# Fitting a minibinder to the loops of a DUF192 protein

The binder covers a surface made mostly of loops, bordered by helix and strand residues, on a DUF192 domain-containing protein from Prosthecochloris. Aromatic and aliphatic side chains mingle there with charged ones.

Target sequence, which may be one domain of the protein: MSKTLPAFLLFLTSLFSEPHPVQCCDQKPSDEYEQWTIIASGDTLDVEVPLHEEGRSKGLMWRNKLGADEGMLFIFMNPGQLKFWMKNTFIPLDIAFINKQNIIINIEHMLRINNDSLLYSSDKPAKMALEVNAGWFKTHGVMEGDTLTILKNQGKKQN

Starting minibinder, 63 residues long: GYVPLPSEEQMAAALAAARAGMGEEEFKRFMKRFPALDPDMSEEDRDIKLSQLYLMAKEKLNQ

Modelled complex:
């Protein structure tokens, strides 16, 4: 008996079951990333910035390594309560949730690798989130309430 | 990574596309993996299950 299905799911399955006329593959620019630079307490992070939701959901999944001063910056159109997990993620990470004034709201330690049952949330509406190797914020003296400098498209390397 | 919490519209679109891509019989089996949400479930557990359904539906979009 599926009457216990929420109206939301019943709505999804009964009202508009029409398939979308979608051409495969041409409409999925899910692999676009930019390289930015973050300055936190005078120390530099080189960050990947996924431009699309698919990249944000993928995050650092399946990576076996993240360079010591590297990370991923997640940017959202509007501030909101963000939720993150360690699904398919094998590198221990810390995350900072960041408001629209570039101020760190809260930092969480995401040490239960490969886990999709524990969510890490921003304490207040956040516009961004920054994932780094576990311990990076502490080692560099970066704390809740600190302001970050975020430099768009500054990730070009000088060799 | 980010845990997407889809709107009703986003979920409907993802499920419709998955249904179209996998066919009715396989879609029924796919949906059986997601039993009715328990009304006593915490909001966090509900969000987890909805996000998991959404992501699995998008993965099945082998458009």
């Amino acid at each position: 008996m599926s009457k216990t299905l929420p109206a939301f799911l019943l709505f999804l399955t009964s009202l508009f079951s029409e398939p979308h006329p979608v051409q495969c593959c041409d409409q999925k620019p899910s692999d676009e990333y930019e390289q930015w630079t973050i300055i936190a307490s005078g120390d530099t992070l080189d960050v990947e910035v996924p431009l699309h939701e698919e990249g944000r959901s993928k995050g650092l999944m399946w990576r076996n390594k993240l360079g010591a001063d590297e990370g991923m910056l997640f940017i959202f159109m509007n501030p909101g309560q963000l939720k993150f997990w360690m699904k398919n993620t094998f590198i221990p990470l810390d995350i900072a949730f960041i408001n629209k004034q570039n101020i760190i709201i809260n930092i969480e330690h995401m040490l239960r690798i490969n886990n999709d049952s524990l969510l890490y949330s921003s304490d207040k509406p956040a516009k961004m989130a920054l994932e780094v190797n576990a311990g990076w914020f502490k080692t560099h003296g970066v704390m809740e309430g600190d302001t970050l400098t975020i430099l768009k498209n500054q990730g070009k390397k000088q060799n | 990574g980010y845990v997407p919490l889809p709107s009703e519209e986003q979920m409907a679109a993802a499920l419709a596309a998955a249904r179209a891509g996998m066919g009715e019989e396989e879609f029924k089996r796919f949906m059986k993996r997601f039993p009715a949400l328990d009304p006593d479930m915490s909001e966090e557990d509900r969000d987890i299950k909805l996000s998991q359904l959404y992501l699995m539906a998008k993965e099945k979009l082998n458009q």

All structures and outcomes here are computational predictions, and none has been tested experimentally.

At the start, binder residues G1, Y2 and V3 form backbone hydrogen bonds with target W85, R56 and K83, respectively, while binder helix 3 lies against target W85, S117 and L119. Each variant is made from the baseline, the best design so far, and compared with it.

## The N-terminal loop

What happens when the binder takes Y2R and A16L?

Predicted binding is reduced, and both mutations are dropped. Binder Y2 rests against target R56, F76 and F84, whereas the variant cannot be placed reliably. A positive charge beside R56 may be unfavorable, but A16L could also contribute, although this helix 1 position has no stable target contact in the baseline.

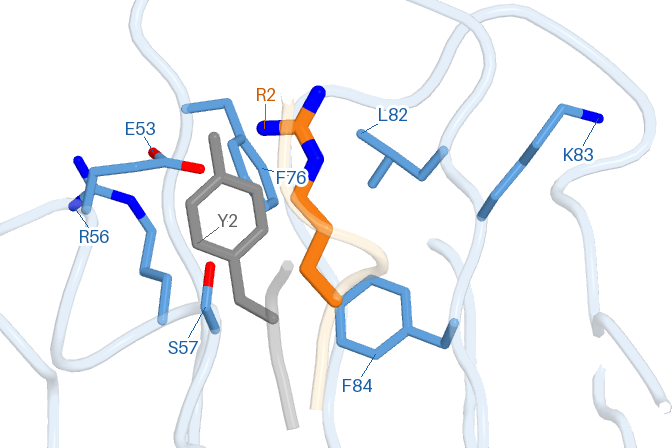
Binder mutation Y2R is shown with the old side chain in gray, the new one in orange and target residues, including R56, F76 and F84, in blue. The close-ups each come from a single predicted structure, whose polar contacts are dashed; a bond that most other predictions lack is treated as absent in the text.

How does the pair V3T and L53F fare?

This variant is predicted to bind far more weakly and is discarded. Binder V3 nestles among target K83, F84, W85 and L119, and the mutations leave the binding mode uncertain. Threonine replaces a methyl with a hydroxyl, which probably suits these largely nonpolar contacts poorly. Binder L53 has no lasting target contact, but a bulkier residue could disturb helix 3.

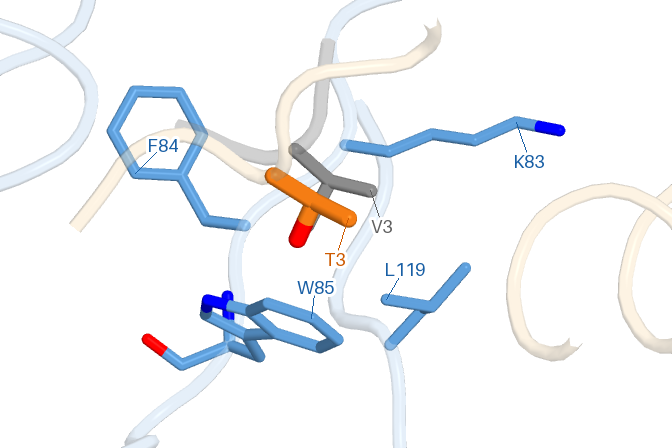
Binder mutation V3T appears with target K83, F84, W85 and L119.

## The early turns of helix 3

What do M11L and E44D do together?

Predicted affinity increases, and both join the baseline. Binder E44 touches target L119; the shorter D44 keeps that contact and adds a salt bridge to target K83. The binder shifts, and its V3 loses contact with L119. The bridge is a plausible cause, though M11L, in helix 1 and outside the interface, is not tested separately.

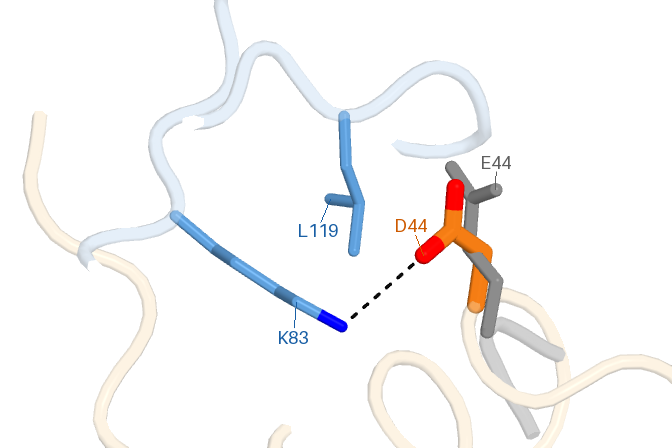
Binder mutation E44D appears with target K83 and L119.

What follows from D44L?

Predicted binding is greatly reduced, so D44 stays. Leucine cannot replace aspartate's salt bridge to target K83, and the variant has no well-defined placement. In this arrangement, the charge pair seems to matter more than extra nonpolar surface near target L119.

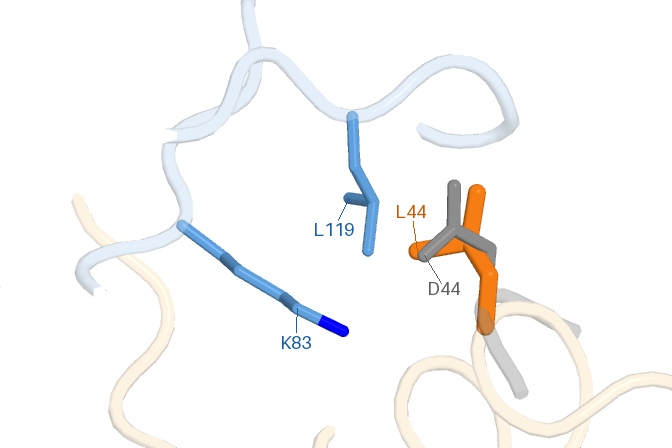
The D44L variant is laid onto the earlier pose beside target K83 and L119.

How does the binder respond to I48Q?

It is predicted to bind much worse, and the baseline stands. Binder I48 lies against target S117 and L119, while no dependable complex emerges with glutamine. A polar amide may be a poor substitute while position 48 faces that leucine.

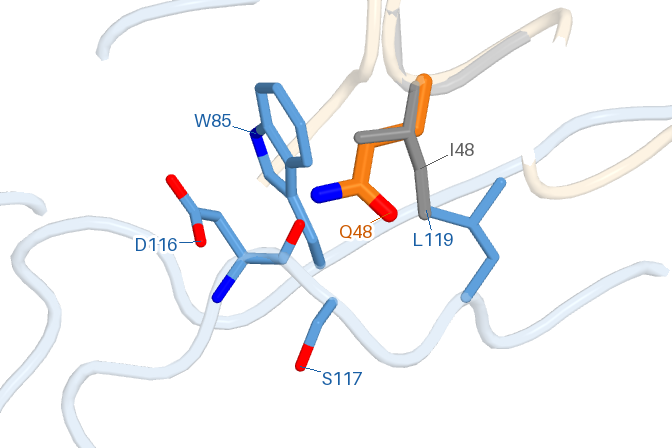
The I48Q variant is laid onto the earlier pose near target W85, S117 and L119.

What if E24R accompanies I48Q?

Predicted affinity again decreases sharply, and neither mutation is kept. Binder E24, in helix 2, has no stable target contact, and the variant's placement is too uncertain to assign any to R24. Losing isoleucine's contacts with target S117 and L119 is the likely shared problem.

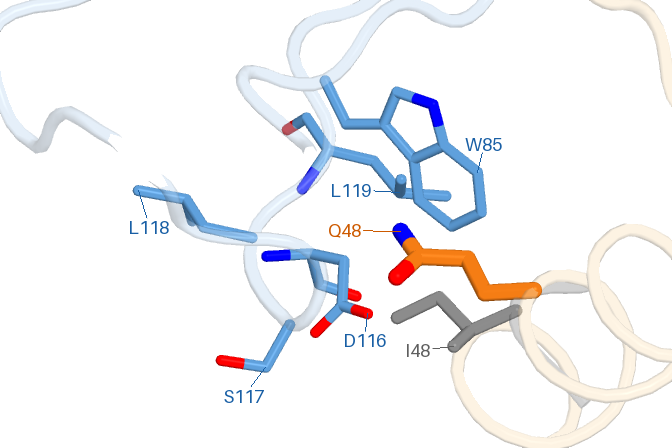
Mutation I48Q in this variant is laid onto the earlier pose near target D116, S117 and L119.

## Position 5 and helix 2

What is the effect of L5E?

It is predicted to impair binding severely and is set aside. In the binder's N-terminal loop, L5 leans on target K83. Glutamate forms a salt bridge there instead, but binder D44 loses contact with target L119. A new charge pair apparently need not repay the packing it displaces.

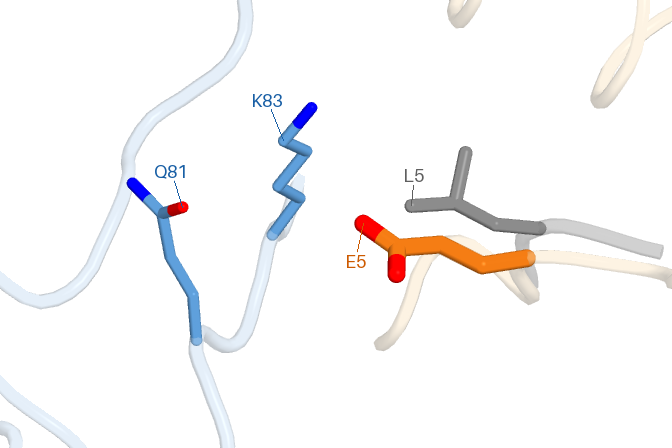
Mutation L5E appears near target Q81 and K83, with the old binder laid onto the new pose.

What if E24R accompanies L5E?

Predicted binding is improved, and both mutations are carried forward. Binder R24 forms a salt bridge with target D116 and a hydrogen bond to its backbone, while E5 only grazes target Q81. Since L5E alone fares badly, the arginine makes the difference here, probably by complementing an aspartate that glutamate would repel.

The binder also repositions. Its P4, I48 and S51 gain contacts with target E53, K87 and W85, respectively. Binder D44 and D47 lose their salt bridges to target K83, and D44 leaves target L119.

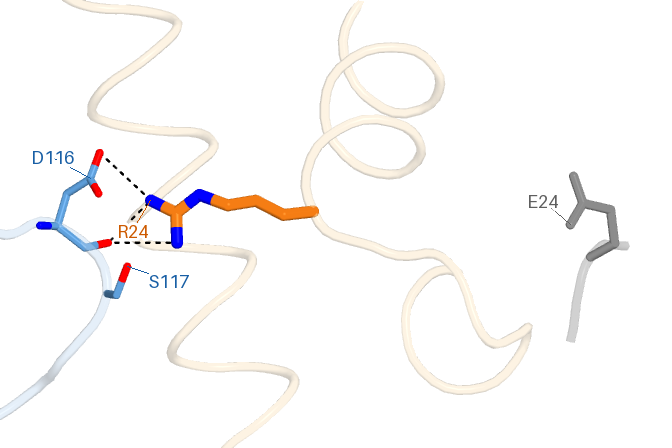
Mutation E24R appears near target D116 and S117, with the old binder laid onto the new pose.

## The later turns of helix 3

How does M56I affect the design?

The variant is predicted to bind more tightly and becomes the baseline. Binder M56 rests against target K83, whereas isoleucine only brushes K83 and L119. These lighter contacts do not explain the gain.

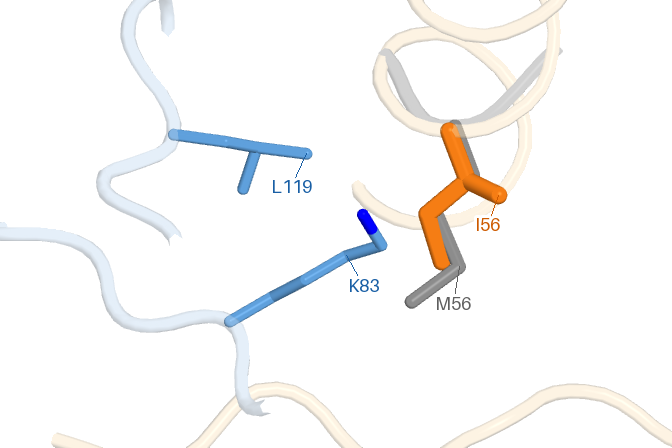
Binder mutation M56I appears with target K83 and L119.

What comes of L61V?

Predicted binding is essentially unchanged, so L61 remains. Neither side chain at this binder position contacts the target consistently, which may be why the size difference is tolerated.

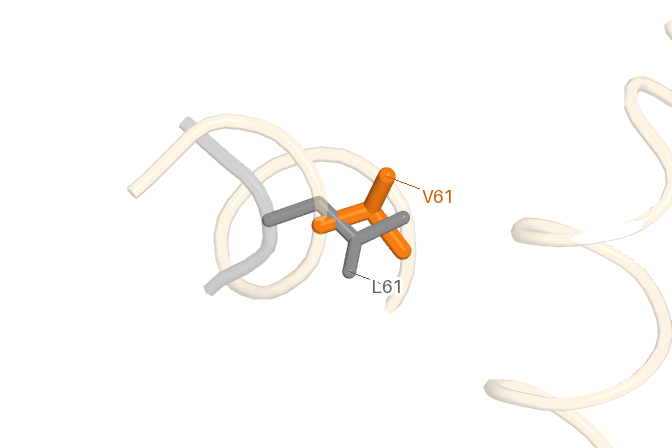
Binder mutation L61V is shown with no target residue close enough to draw.

## Around the target's aromatic residues

What does Y2K do?

Predicted affinity decreases steeply, and tyrosine is retained. Binder Y2 contacts target R56, F76 and F84, but with lysine no convincing binding mode appears. Together with the Y2R variant, this suggests that positive charge is unwelcome between an arginine and nonpolar rings.

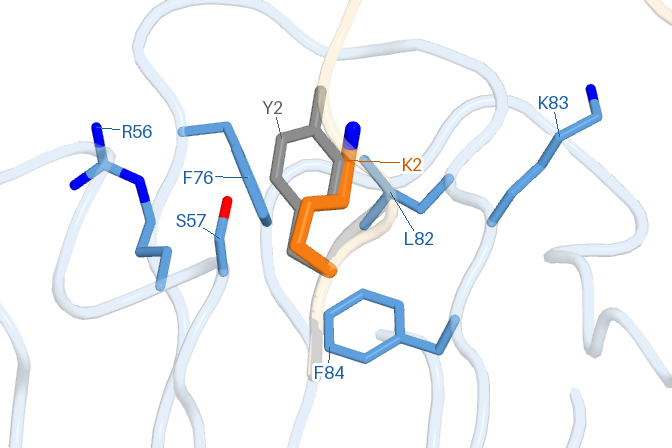
Binder mutation Y2K appears with target R56, F76 and F84.

How do E5A and S51P fare together?

They are predicted to impair binding, and neither is adopted. Alanine gives up binder E5's faint contact with target Q81, while P51 touches target W85 as serine does. Proline lacks a backbone amide hydrogen and may distort helix 3, though the two mutations' effects cannot be separated.

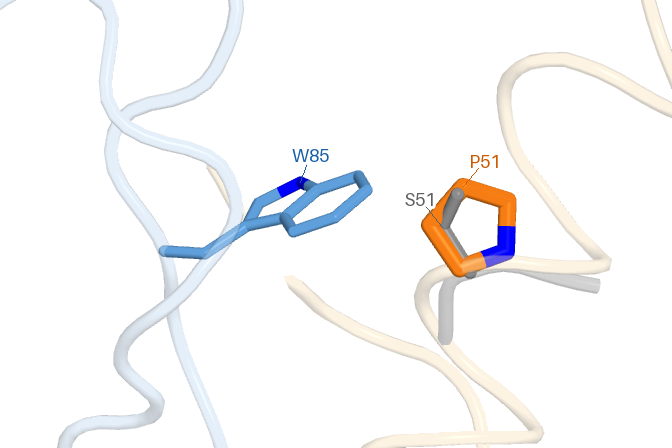
Binder mutation S51P appears with target W85.

What happens with L55D?

The variant is predicted to bind far worse and is rejected. From helix 3, binder L55 spans target W85, S117 and L119; with aspartate, the binder cannot be positioned reliably. A short, charged side chain probably loses that packing and is costly to shield from water.

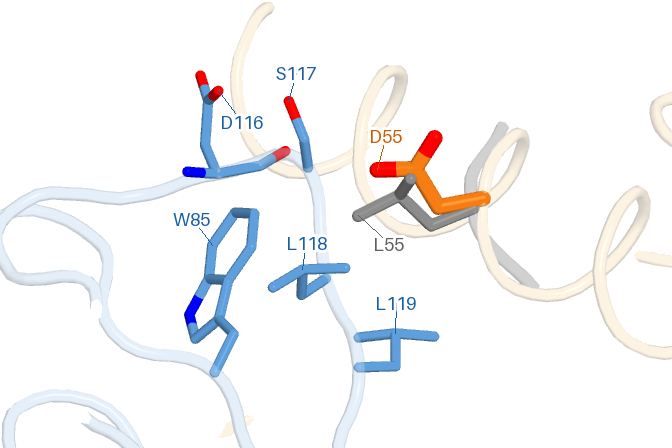
The L55D variant is laid onto the earlier pose near target W85, S117 and L119.

What results from Y2A with P4F?

Predicted binding is about the same, leaving the baseline in place. Binder A2 keeps the backbone hydrogen bond to target R56 and the contacts with R56, F76 and F84. Binder F4 lacks proline's contact with target E53, and V3 loses target L119. An aromatic ring at position 2 thus seems dispensable, although P4F could mask a cost.

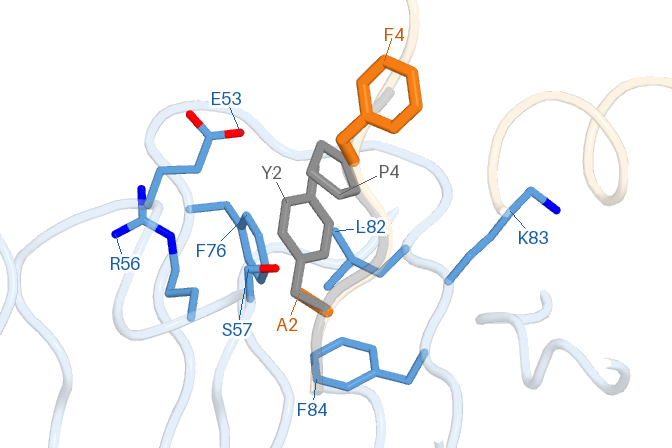
Binder mutations Y2A and P4F appear with target E53, R56, F76 and F84.

## Helix 3 and the loop before it

What is the outcome of A36G with I48Q?

The pair is predicted to improve binding and enters the baseline. The binder shifts, and Q48 keeps isoleucine's contacts with target W85 and K87. In the baseline for the earlier I48Q variants, this position faces target S117 and L119, so its new neighbors may accommodate an amide better. Binder loop position 36 has no stable target contact before or after, but glycine could let the fold adjust. Neither mutation can be credited alone.

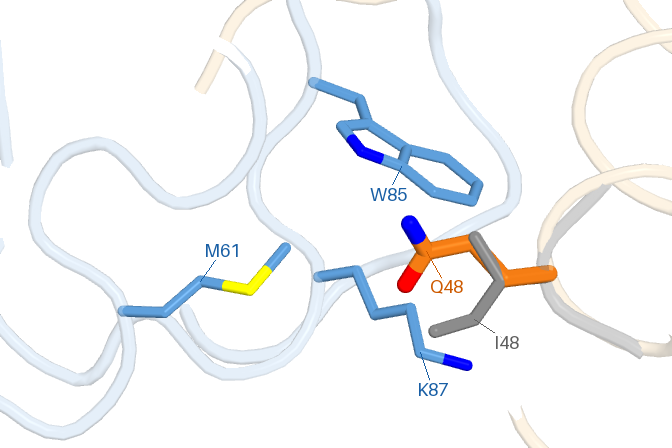
Binder mutation I48Q appears with target M61, W85 and K87.

How does the binder respond to D44T?

Predicted affinity holds roughly level, and D44 is kept. The binder moves, but neither residue contacts the target persistently. Unlike D44L, this mutation has no salt bridge with target K83 to lose, which may explain the tolerance.

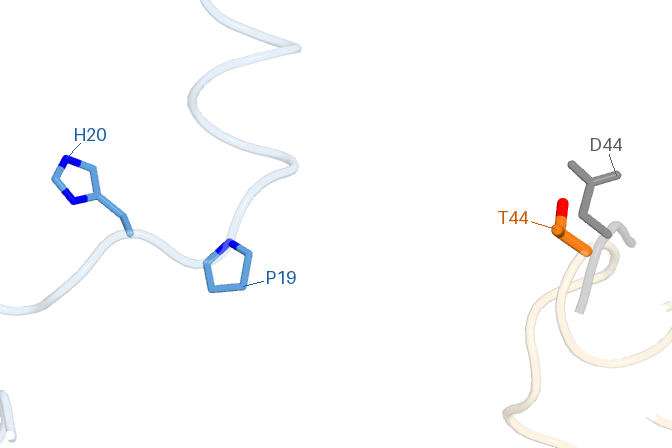
Binder mutation D44T appears with target P19 and H20.

## The whole interface

The best design carries L5E, M11L, E24R, A36G, E44D, I48Q and M56I. It is predicted to bind far better than the start, with a confidently modelled interface.

Final sequence: GYVPEPSEEQLAAALAAARAGMGREEFKRFMKRFPGLDPDMSEDDRDQKLSQLYLIAKEKLNQ

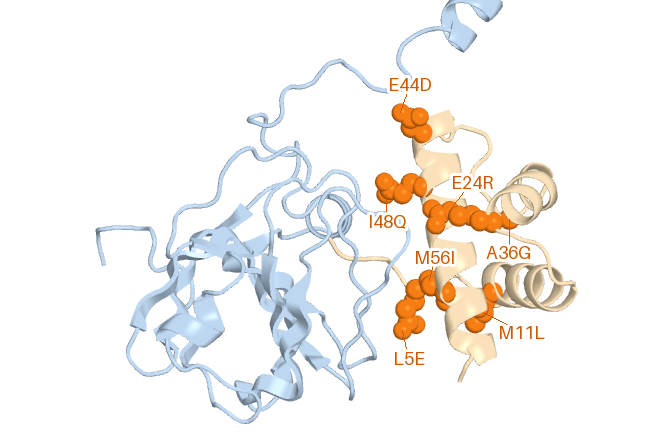
The final complex shows the target in pale blue and the binder in pale orange, with side chains that differ from the start as orange spheres.

The predictions favor a binder whose first three residues form backbone hydrogen bonds with target W85, R56 and K83. Position 3 appears to suit nonpolar valine, while position 2 accepts tyrosine or, alongside P4F, alanine.

They also favor a helix covering target W85 through binder Q48, S51, Q52 and L55, with the hydrophobic L55 reaching target S117 and L119. Complementary charges complete the modelled interface: binder R24 pairs with target D116, and binder E59 pairs with target K83 while hydrogen bonding to S121.

The predictions argue against positive charge at binder position 2, aspartate at 55 and, less certainly, threonine at 3 or proline at 51. Other preferences depend on context: glutamate at 5 fares well only alongside R24, aspartate at 44 seems important while it reaches target K83, and position 48 appears to need a nonpolar side chain when facing target L119 but accepts glutamine beside W85 and K87, at least together with A36G.